# Side-chain edits in an antibody Fv against a Roadblock/LAMTOR2 domain

The site on this Roadblock/LAMTOR2 domain-containing protein from Vitrella brassicaformis poses a problem of mixed chemistry. Positively charged arginines and lysines lie among nonpolar side chains and loops with exposed backbone, so an antibody must balance charge pairing, hydrogen bonding and close packing on one surface. All structures and binding effects described here are predicted by computation, and none comes from experiment.

Target sequence: MASSRASQPAMVIDTTSGKILRRDGKFDGDAEAVAAAVGKVVRNTGRMINKAEALHRVTVTFENAEYVILPISKDETRVFKKA

Starting Fv: VH: EVQLVESGGGLIQPGGSLRLSCAASGLTIDGYYMSWVRQAPGKGLEWVSVIYWGGATNYADSVKGRFTISRDNSKNTLYLQMNSLRAEDTAVYYCARGHNYFDSWGQGTLVTVSS VL: DIQMTQSPSSLSASVGDRVTITCQASQDIDFLLNWYQQKPGKAPKLLIYDAFLLHTGVPSRFSGSGSGTDFTFTISSLQPEDIATYYCQQSDSLTTTFGQGTRLEIK

Modelled complex:
């Protein structure tokens, strides 16, 4: 069976701009469009929470794909696309 | 180069208080999750507390209500205020960057709680 | 809290051997599992994050795999400098937890 490492591509984005800072593994699909959308999701989700809360993870599920979004720092967010 | 340097450890009696400091260089701590992780002598690692860049905090159940994590951004320093100390709090306390994973660690400061 | 159980608790192997350590979570943690190396008297060092991604500067002989509850850490060809205790850590919950550690020795 294929290694899960090779099948779970990831990227790090600048949360504010939505620009891709780096990619880990082979990221299939339209990475720039995903990165821009993820930036918006994190910024808008951040507006929902109060000072006693911190965004830990966002999972976005589509019919044929799932993305896991992990804030790393104020300026950087890690995104995985699940197979 | 990221460096984290802990200080403030020592010998304290049960019920006492102690404040640990972690001076950071090579990063601005107000942009990151910052954590304390401890290790009792001869034992494994135990996460203690985290503070994120927006100021929210969280604690392990074993220390909740007794320990307070904080930071002074002007000094780029993380703190752990430890009150009502118990023998089971005896450990090396590490300052670490992160919460999802810990990618930078200090060398630790030893806290011994003993009569 | 999510309990993390490592196997084995300790092992001995020869230089050049393939070494495998496992970590089991008490509930599904997706791929949110990290691996650390700690040498005696030193702070832990991150090796692998998110089950399979190598941290910067980590040799390619180290690898990780798994998802859900069962995770594997592998050293493809053991080197003398790999003597250490290895820890897994889940980051799925807000209260991150570590496995109990696996002590690795060279025969």
């Amino acid at each position: 069976m294929a290694s899960s490492r090779a099948s779970q591509p990831a990227m790090v984005i600048d949360t504010t701009s939505g620009k891709i800072l780096r990619r880990d593994g082979k990221f299939d699909g339209d990475a720039e469009a995903v990165a821009a959308a993820v930036g918006k999701v994190v910024r808008n989700t951040g507006r929902m929470i109060n000072k006693a809360e911190a965004l830990h993870r966002v999972t976005v599920t589509f019919e044929n794909a799932e993305y896991v979004i992990l804030p790393i720092s104020k300026d950087e967010t890690r995104v995985f696309k699940k197979a | 180069e990221v460096q984290l340097v802990e200080s403030g450890g020592g010998l304290i009696q049960p019920g006492g208080s102690l404040r640990l400091s972690c001076a950071a260089s090579g990063l601005t701590i107000d942009g990151y999750y910052m954590s304390w992780v401890r290790q009792a002598p001869g034992k494994g690692l135990e996460w203690v507390s985290v503070i994120y860049w927006g100021g929210a905090t969280n604690y392990a159940d074993s220390v909740k209500g007794r320990f307070t994590i904080s930071r002074d951004n002007s000094k780029n320093t993380l703190y752990l205020q430890m009150n009502s100390l118990r023998a089971e709090d005896t450990a090396v306390y590490y300052c670490a960057r992160g919460h999802n994973y810990f990618d930078s660690w200090g060398q630790g400061t030893l806290v011994t709680v003993s009569s | 809290d999510i309990q993390m159980t490592q196997s084995p608790s300790s092992l001995s192997a020869s230089v050049g051997d393939r070494v495998t350590i496992t970590c089991q979570a008490s509930q599904d943690i997706d791929f949110l599992l990290n691996w650390y190396q700690q040498k005696p008297g030193k702070a832990p060092k991150l090796l692998i994050y998110d089950a399979f991604l190598l941290h910067t500067g980590v040799p390619s002989r180290f690898s990780g795999s798994g998802s859900g509850t069962d995770f594997t850490f592998t050293i493809s060809s053991l080197q003398p400098e790999d003597i250490a205790t290895y820890y897994c850590q889940q980051s799925d919950s807000l209260t991150t937890t570590f496995g109990q550690g696996t002590r690795l020795e060279i025969k």

Numbering is sequential along each chain and follows no antibody scheme. Binder residues are marked HC (heavy chain) or LC (light chain), and unmarked residues belong to the target. Each variant is compared with the parent sequence, the best design up to that point.

## 1. HC N100M

HC N100M, in CDR-H3, is predicted to leave binding essentially unchanged. HC Asn100 forms a hydrogen bond to the backbone of Pro71, whereas the methionine lies against His56, so a nonpolar contact may offset the lost polar one. Nearby, Arg57 loses contact with LC Leu32 and gains a salt bridge to LC Asp30. The edit is not kept.

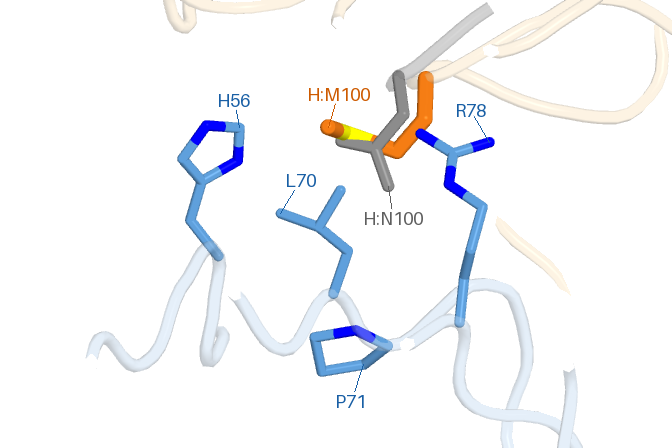
HC N100M is shown with His56, Leu70, Pro71 and Arg78, with the old side chain in gray, the new one in orange and target residues in blue. Throughout, dashed lines are the polar contacts of just the one model drawn; the discussion ignores those that don't recur across predictions.

## 2. HC Y32K/Y52K and LC L32Y

HC Y32K/Y52K with LC L32Y is predicted to impair binding severely. In the parent sequence, HC Tyr32 in CDR-H1 rests against Ser73, HC Tyr52 in CDR-H2 against Ala54, and LC Leu32 in CDR-L1 against Arg57 and Leu70. The variant cannot be placed reliably on the target, so its contacts are unknown. Replacing aromatic rings with positive charges near a basic surface is a plausible cause, as is crowding by the new tyrosine. The variant is discarded.

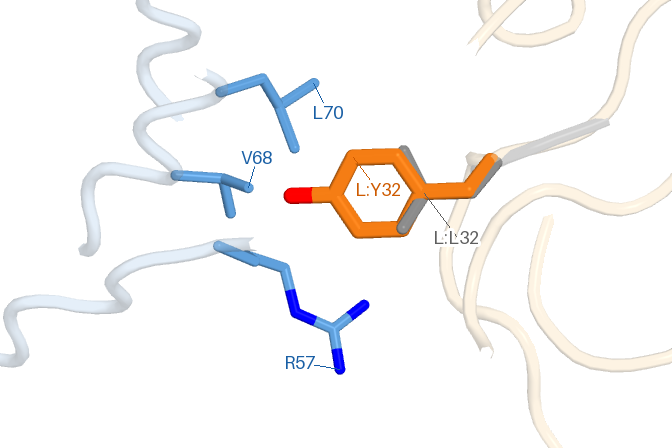
LC L32Y is shown with Arg57, Val68 and Leu70, with the variant superimposed on the pose of the parent sequence.

## 3. HC Y33P

The CDR-H1 edit HC Y33P is predicted to improve binding. HC Tyr33 hydrogen-bonds to the backbone of Leu55 and contacts Ile72, while the proline only grazes Ile72 and Ser73. The gains appear in CDR-H3, where HC Asn100 and HC Tyr101 now meet Ile72 and HC Tyr101 hydrogen-bonds to Arg78, although LC Leu32 leaves Arg57. Removing the large ring may let CDR-H3 settle against the target, and proline may also stiffen its own loop. This variant becomes the parent sequence.

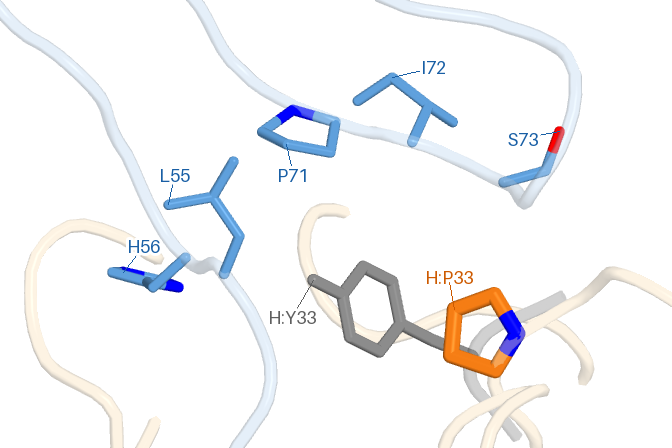
HC Y33P is shown with Leu55, His56, Pro71, Ile72 and Ser73.

## 4. HC P33I

With HC P33I, a large loss of binding is predicted. The light contact that HC Pro33 makes with Ile72 and Ser73 gives way to a model with no dependable binding orientation. Size alone is an unlikely explanation, because the larger tyrosine allows a defined complex. The branching of isoleucine close to the backbone may suit this loop poorly. Proline stays.

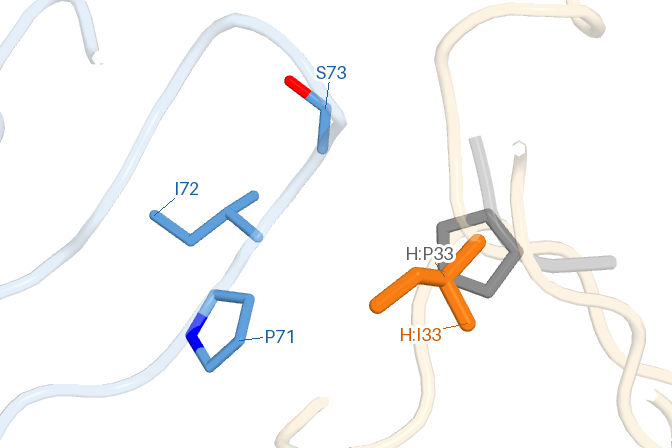
HC P33I is shown with Pro71, Ile72 and Ser73.

## 5. LC Y49F

The framework edit LC Y49F makes no appreciable difference to predicted binding. Both rings lie against Arg78, and the only loss is the contact of LC Leu32 with Leu70. The tyrosine hydroxyl hydrogen-bonds to Arg78 in the starting design but not in the current parent sequence, which may explain why it is dispensable. The edit is not adopted.

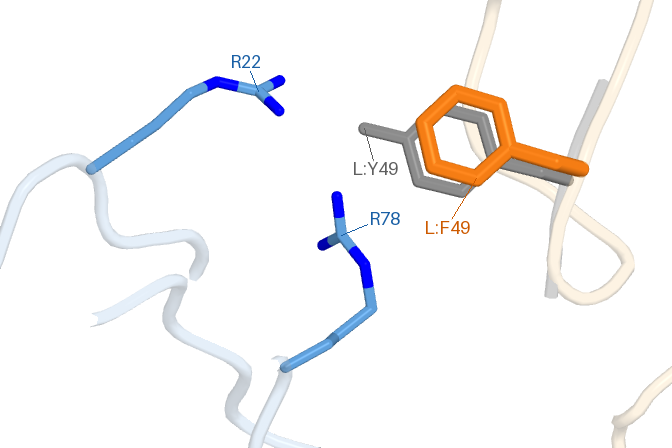
LC Y49F is shown with Arg22 and Arg78.

## 6. HC N100Y

Predicted binding stays about level with HC N100Y. Where the asparagine contacts only Ile72, the tyrosine spans His56, Leu70, Pro71 and Ile72 and hydrogen-bonds to both the backbone and side chain of His56. HC Trp53 also gains contact with Pro71. However, HC Tyr101 loses its hydrogen bond to Arg78, LC Leu32 leaves Leu70 and LC Phe52 leaves Phe80. These losses may cancel the local gain, and the parent sequence is unchanged.

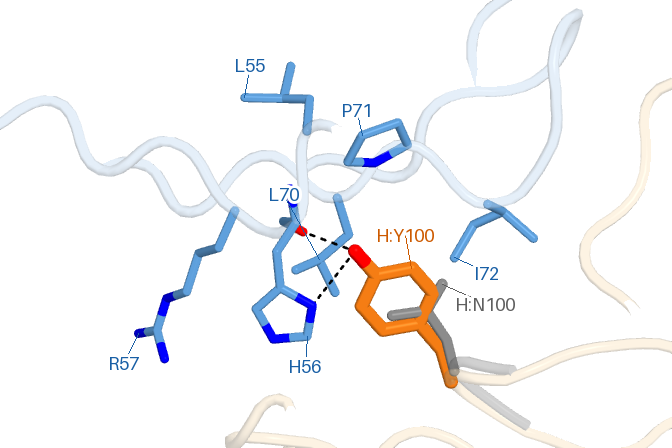
HC N100Y is shown with Leu55, His56, Arg57, Leu70, Pro71 and Ile72.

## 7. LC L94Q

LC L94Q, in CDR-L3, is predicted to be neutral. Glutamine contacts His56 just as leucine does, while LC Phe52 loses touch with Phe80. The position appears to accept either a polar or a nonpolar side chain beside the histidine. Leucine is retained.

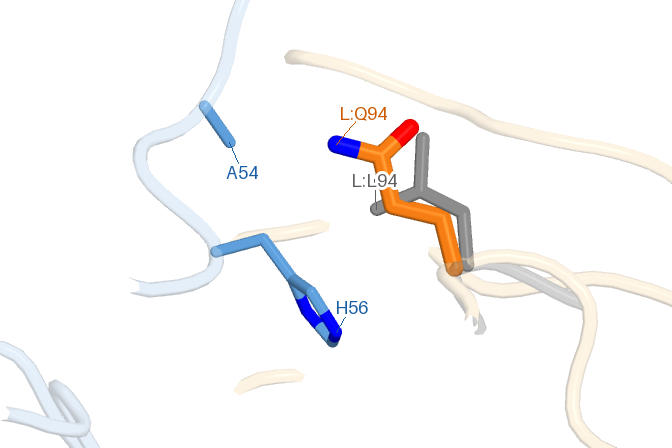
LC L94Q is shown with Ala54 and His56.

## 8. LC D30W/F52D/S93T

LC D30W/F52D/S93T has little net effect on predicted binding. In CDR-L1, LC Trp30 exchanges a salt bridge with Lys82 for packing against Gln8, Val68, Phe80 and Lys82. CDR-L2 makes the opposite trade, as LC Asp52 hydrogen-bonds to Ser3 in place of ring contacts with Arg5, Gln8 and Phe80. LC Thr93, like the serine, only brushes His56.

LC Asp50 gains a hydrogen bond to Arg5 involving the backbone, but Arg78 loses its contacts with HC Tyr101 and LC Tyr49. The changes may offset one another, and none is carried forward.

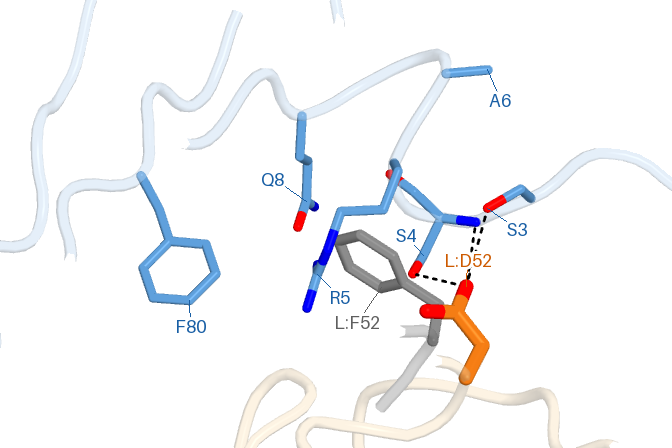
LC F52D is shown with Ser3, Ser4, Arg5, Ala6, Gln8 and Phe80.

## 9. HC N100Y and LC L53R/S93G

Combining HC N100Y with LC L53R/S93G is predicted neither to improve nor to impair binding. HC Tyr100 again reaches the His56 backbone, Leu70 and Ile72, while HC Tyr101 loses Ile72 and Arg78. In CDR-L2, LC Arg53 turns the leucine's simple contact with Asp24 into a salt bridge and hydrogen-bonds to the Gln8 backbone. It also comes close to the positive charge of Arg5, which may cancel that benefit. LC Gly93 remains marginal to His56. The parent sequence stands.

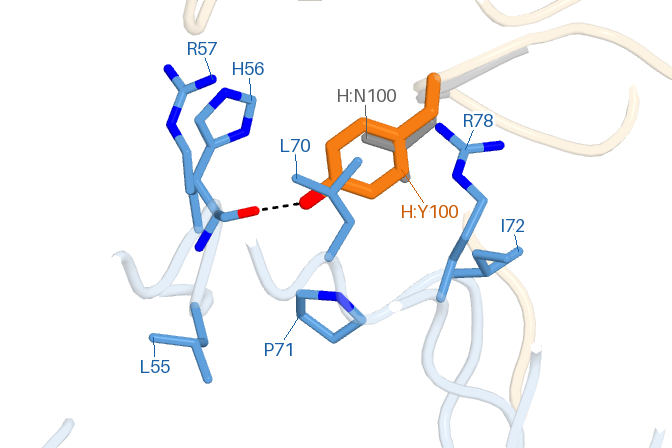
HC N100Y is shown with Leu55, His56, Arg57, Leu70, Pro71, Ile72 and Arg78.

## 10. LC D30S

LC D30S leaves predicted binding much as it is. The salt bridge to Lys82 disappears, the serine hardly reaches that residue, and LC Phe52 loses contact with Arg5. The charge pair seems to contribute little, perhaps because water competes well for a lysine on a loop. The edit is not kept.

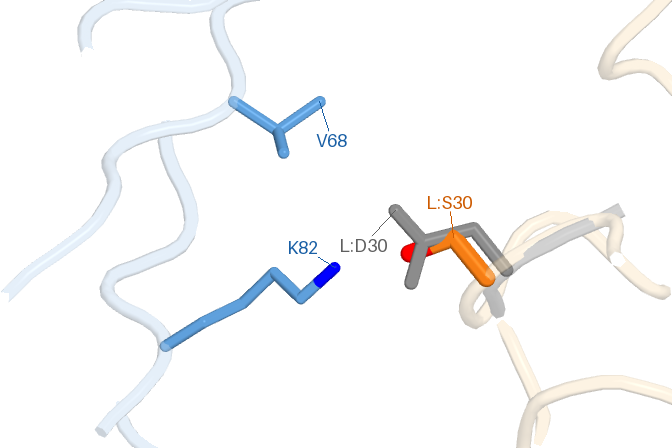
LC D30S is shown with Val68 and Lys82.

## 11. HC A56V and LC F31Y/Y49L

HC A56V with LC F31Y/Y49L is predicted to impair binding. In CDR-H2, HC Val56 meets the same Ala52, Glu53 and Ala54 as the alanine. LC Tyr31 in CDR-L1 keeps Lys82 but shifts from Gln8 to Phe80, and LC Leu49 still contacts Arg78.

Ile72 loses both HC Trp53 and HC Asn100, with the asparagine returning to the Pro71 backbone, while LC Leu32 gains Arg57 and LC Leu53 gains Ala10. Poorer cover of Ile72 may matter, but the contacts do not single out an edit. The variant is dropped.

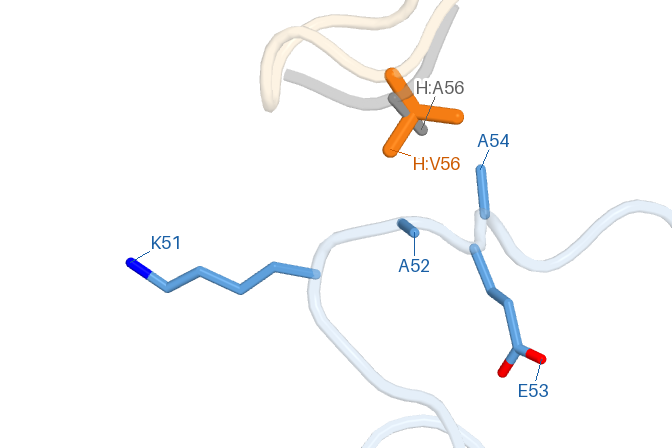
HC A56V is shown with Lys51, Ala52, Glu53 and Ala54.

## 12. HC N100Y and LC D30Q/D92W

An improvement in binding is predicted for HC N100Y with LC D30Q/D92W. HC Tyr100 extends beyond the asparagine's Ile72 contact to His56, Leu70 and Pro71, and hydrogen-bonds to the His56 backbone. LC Gln30 rests against Lys82 without the former salt bridge. In CDR-L3, LC Trp92 preserves the backbone hydrogen bonds with His56 and Arg57 and replaces the salt bridge to Arg57 with packing. HC Trp53 gains Pro71, while LC Phe52 leaves Phe80 and LC Leu53 leaves Asp24.

A tryptophan ring can lie favorably against arginine, and HC N100Y alone is neutral, so LC D92W is a plausible contributor. No variant isolates it, however. All three edits enter the parent sequence.

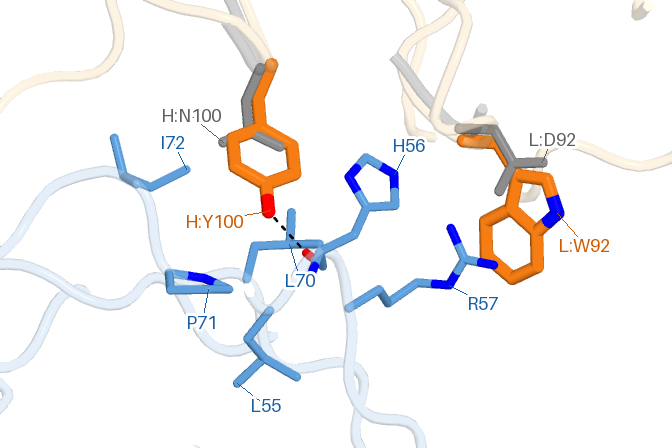
HC N100Y and LC D92W are shown with Leu55, His56, Arg57, Leu70, Pro71 and Ile72.

## 13. HC Y100A and LC L32N/L94P

HC Y100A with LC L32N/L94P is predicted to impair binding. HC Ala100 keeps only a faint contact with Ile72, giving up the tyrosine's hydrogen bond and its broad cover of His56, Leu70 and Pro71. LC Asn32 scarcely reaches Leu70, whereas the leucine contacts both Leu70 and Phe80. LC Pro94 still meets His56. Uncovering the nonpolar surface around Leu70 is the likely cost, though it cannot be divided between the edits. None is kept.

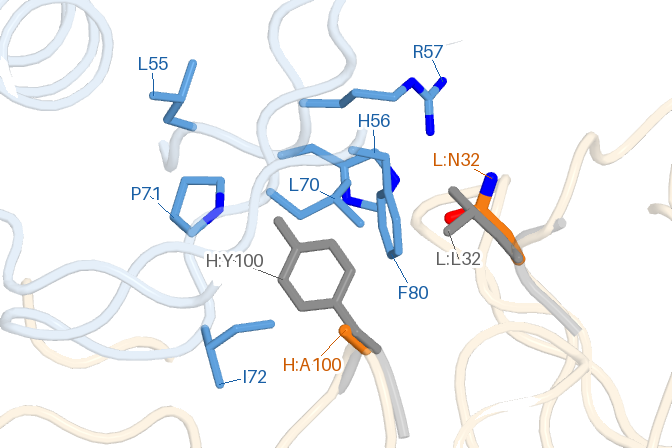
HC Y100A and LC L32N are shown with Leu55, His56, Arg57, Leu70, Pro71, Ile72 and Phe80.

## 14. LC F31I/L53F/L94P

LC F31I/L53F/L94P is predicted to improve binding. LC Ile31 retains the phenylalanine's contacts with Gln8 and Phe80, and LC Pro94 retains the leucine's contact with His56. The clearest change is in CDR-L2, where LC Leu53 only skims Asp24 and Arg78 but LC Phe53 lies against both and reaches Arg5. An uncharged ring may fill this space without the repulsion that an arginine faces, although the other edits could also contribute. The variant becomes the parent sequence.

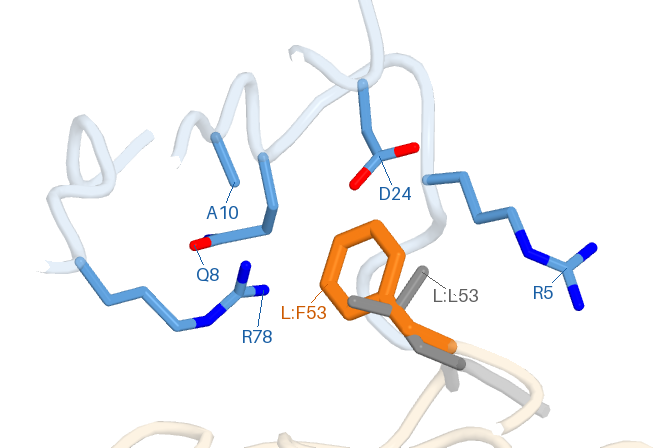
LC L53F is shown with Arg5, Gln8, Ala10, Asp24 and Arg78.

## 15. HC G31E and LC Q30D/W92D

For HC G31E with LC Q30D/W92D, the prediction is impaired binding. The LC edits restore the salt bridges to Lys82 and Arg57 and preserve the backbone hydrogen bonds at LC position 92, but the ring against Arg57 is gone and LC Leu32 leaves Leu70. In CDR-H1, HC Glu31 keeps the glycine's backbone hydrogen bond with Lys74 and adds side-chain contact, yet approaches the negative charge of Asp75. Lost packing, repulsion or both could outweigh the restored charge pairs. The edits are not adopted.

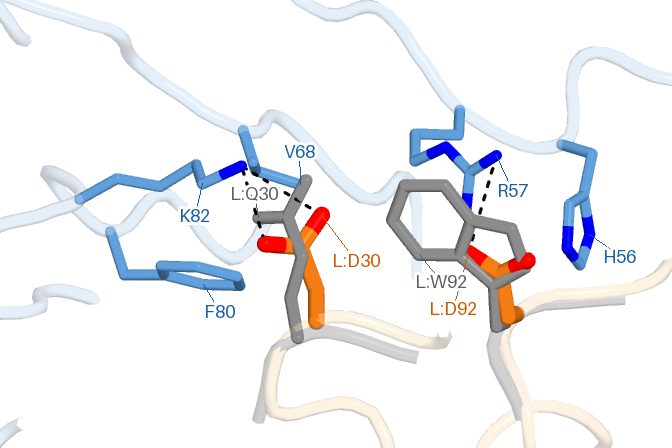
LC Q30D/W92D is shown with His56, Arg57, Val68, Phe80 and Lys82.

## The resulting design and what the target favors

The best design is variant 14, which carries HC Y33P/N100Y and LC D30Q/F31I/L53F/D92W/L94P. It is predicted to bind far better than the starting Fv, with moderate confidence in the modelled interface.

Final Fv: VH: EVQLVESGGGLIQPGGSLRLSCAASGLTIDGYPMSWVRQAPGKGLEWVSVIYWGGATNYADSVKGRFTISRDNSKNTLYLQMNSLRAEDTAVYYCARGHYYFDSWGQGTLVTVSS VL: DIQMTQSPSSLSASVGDRVTITCQASQDIQILLNWYQQKPGKAPKLLIYDAFFLHTGVPSRFSGSGSGTDFTFTISSLQPEDIATYYCQQSWSPTTTFGQGTRLEIK

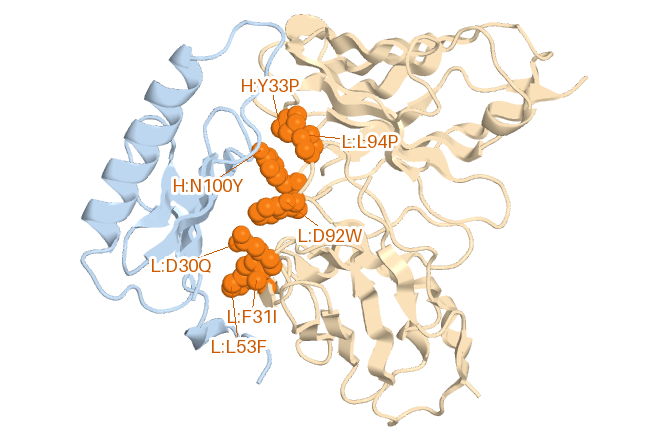
The final complex is shown with the target in pale blue, the binder in pale orange and side chains that differ from the start as orange spheres.

The predictions favor broad cover of His56 and the stretch from Leu70 to Lys74. Aromatic HC Tyr100 and HC Trp53 provide much of it, with nonpolar LC Leu32 over Leu70 and Phe80 and LC Ile31 also against Phe80. Backbone hydrogen bonds from HC Gly31, LC Ser91 and LC Trp92 hold the target's loops. At HC position 33, proline is preferred to tyrosine and strongly to isoleucine, the only gain traced to a single edit.

Around the arginines, the favored combinations use rings: LC Trp92 at Arg57, LC Phe52 and LC Phe53 at Arg5, and LC Tyr49 and LC Phe53 at Arg78, which also pairs with LC Asp50. LC positions 30, 93 and 94 appear tolerant, and a salt bridge to Lys82 seems unnecessary. With the caution that these changes occur only in combination, the predictions argue against lysines at HC positions 32 and 52, shrinking or polarizing the cover over Leu70, and adding a charge beside a like charge on the target.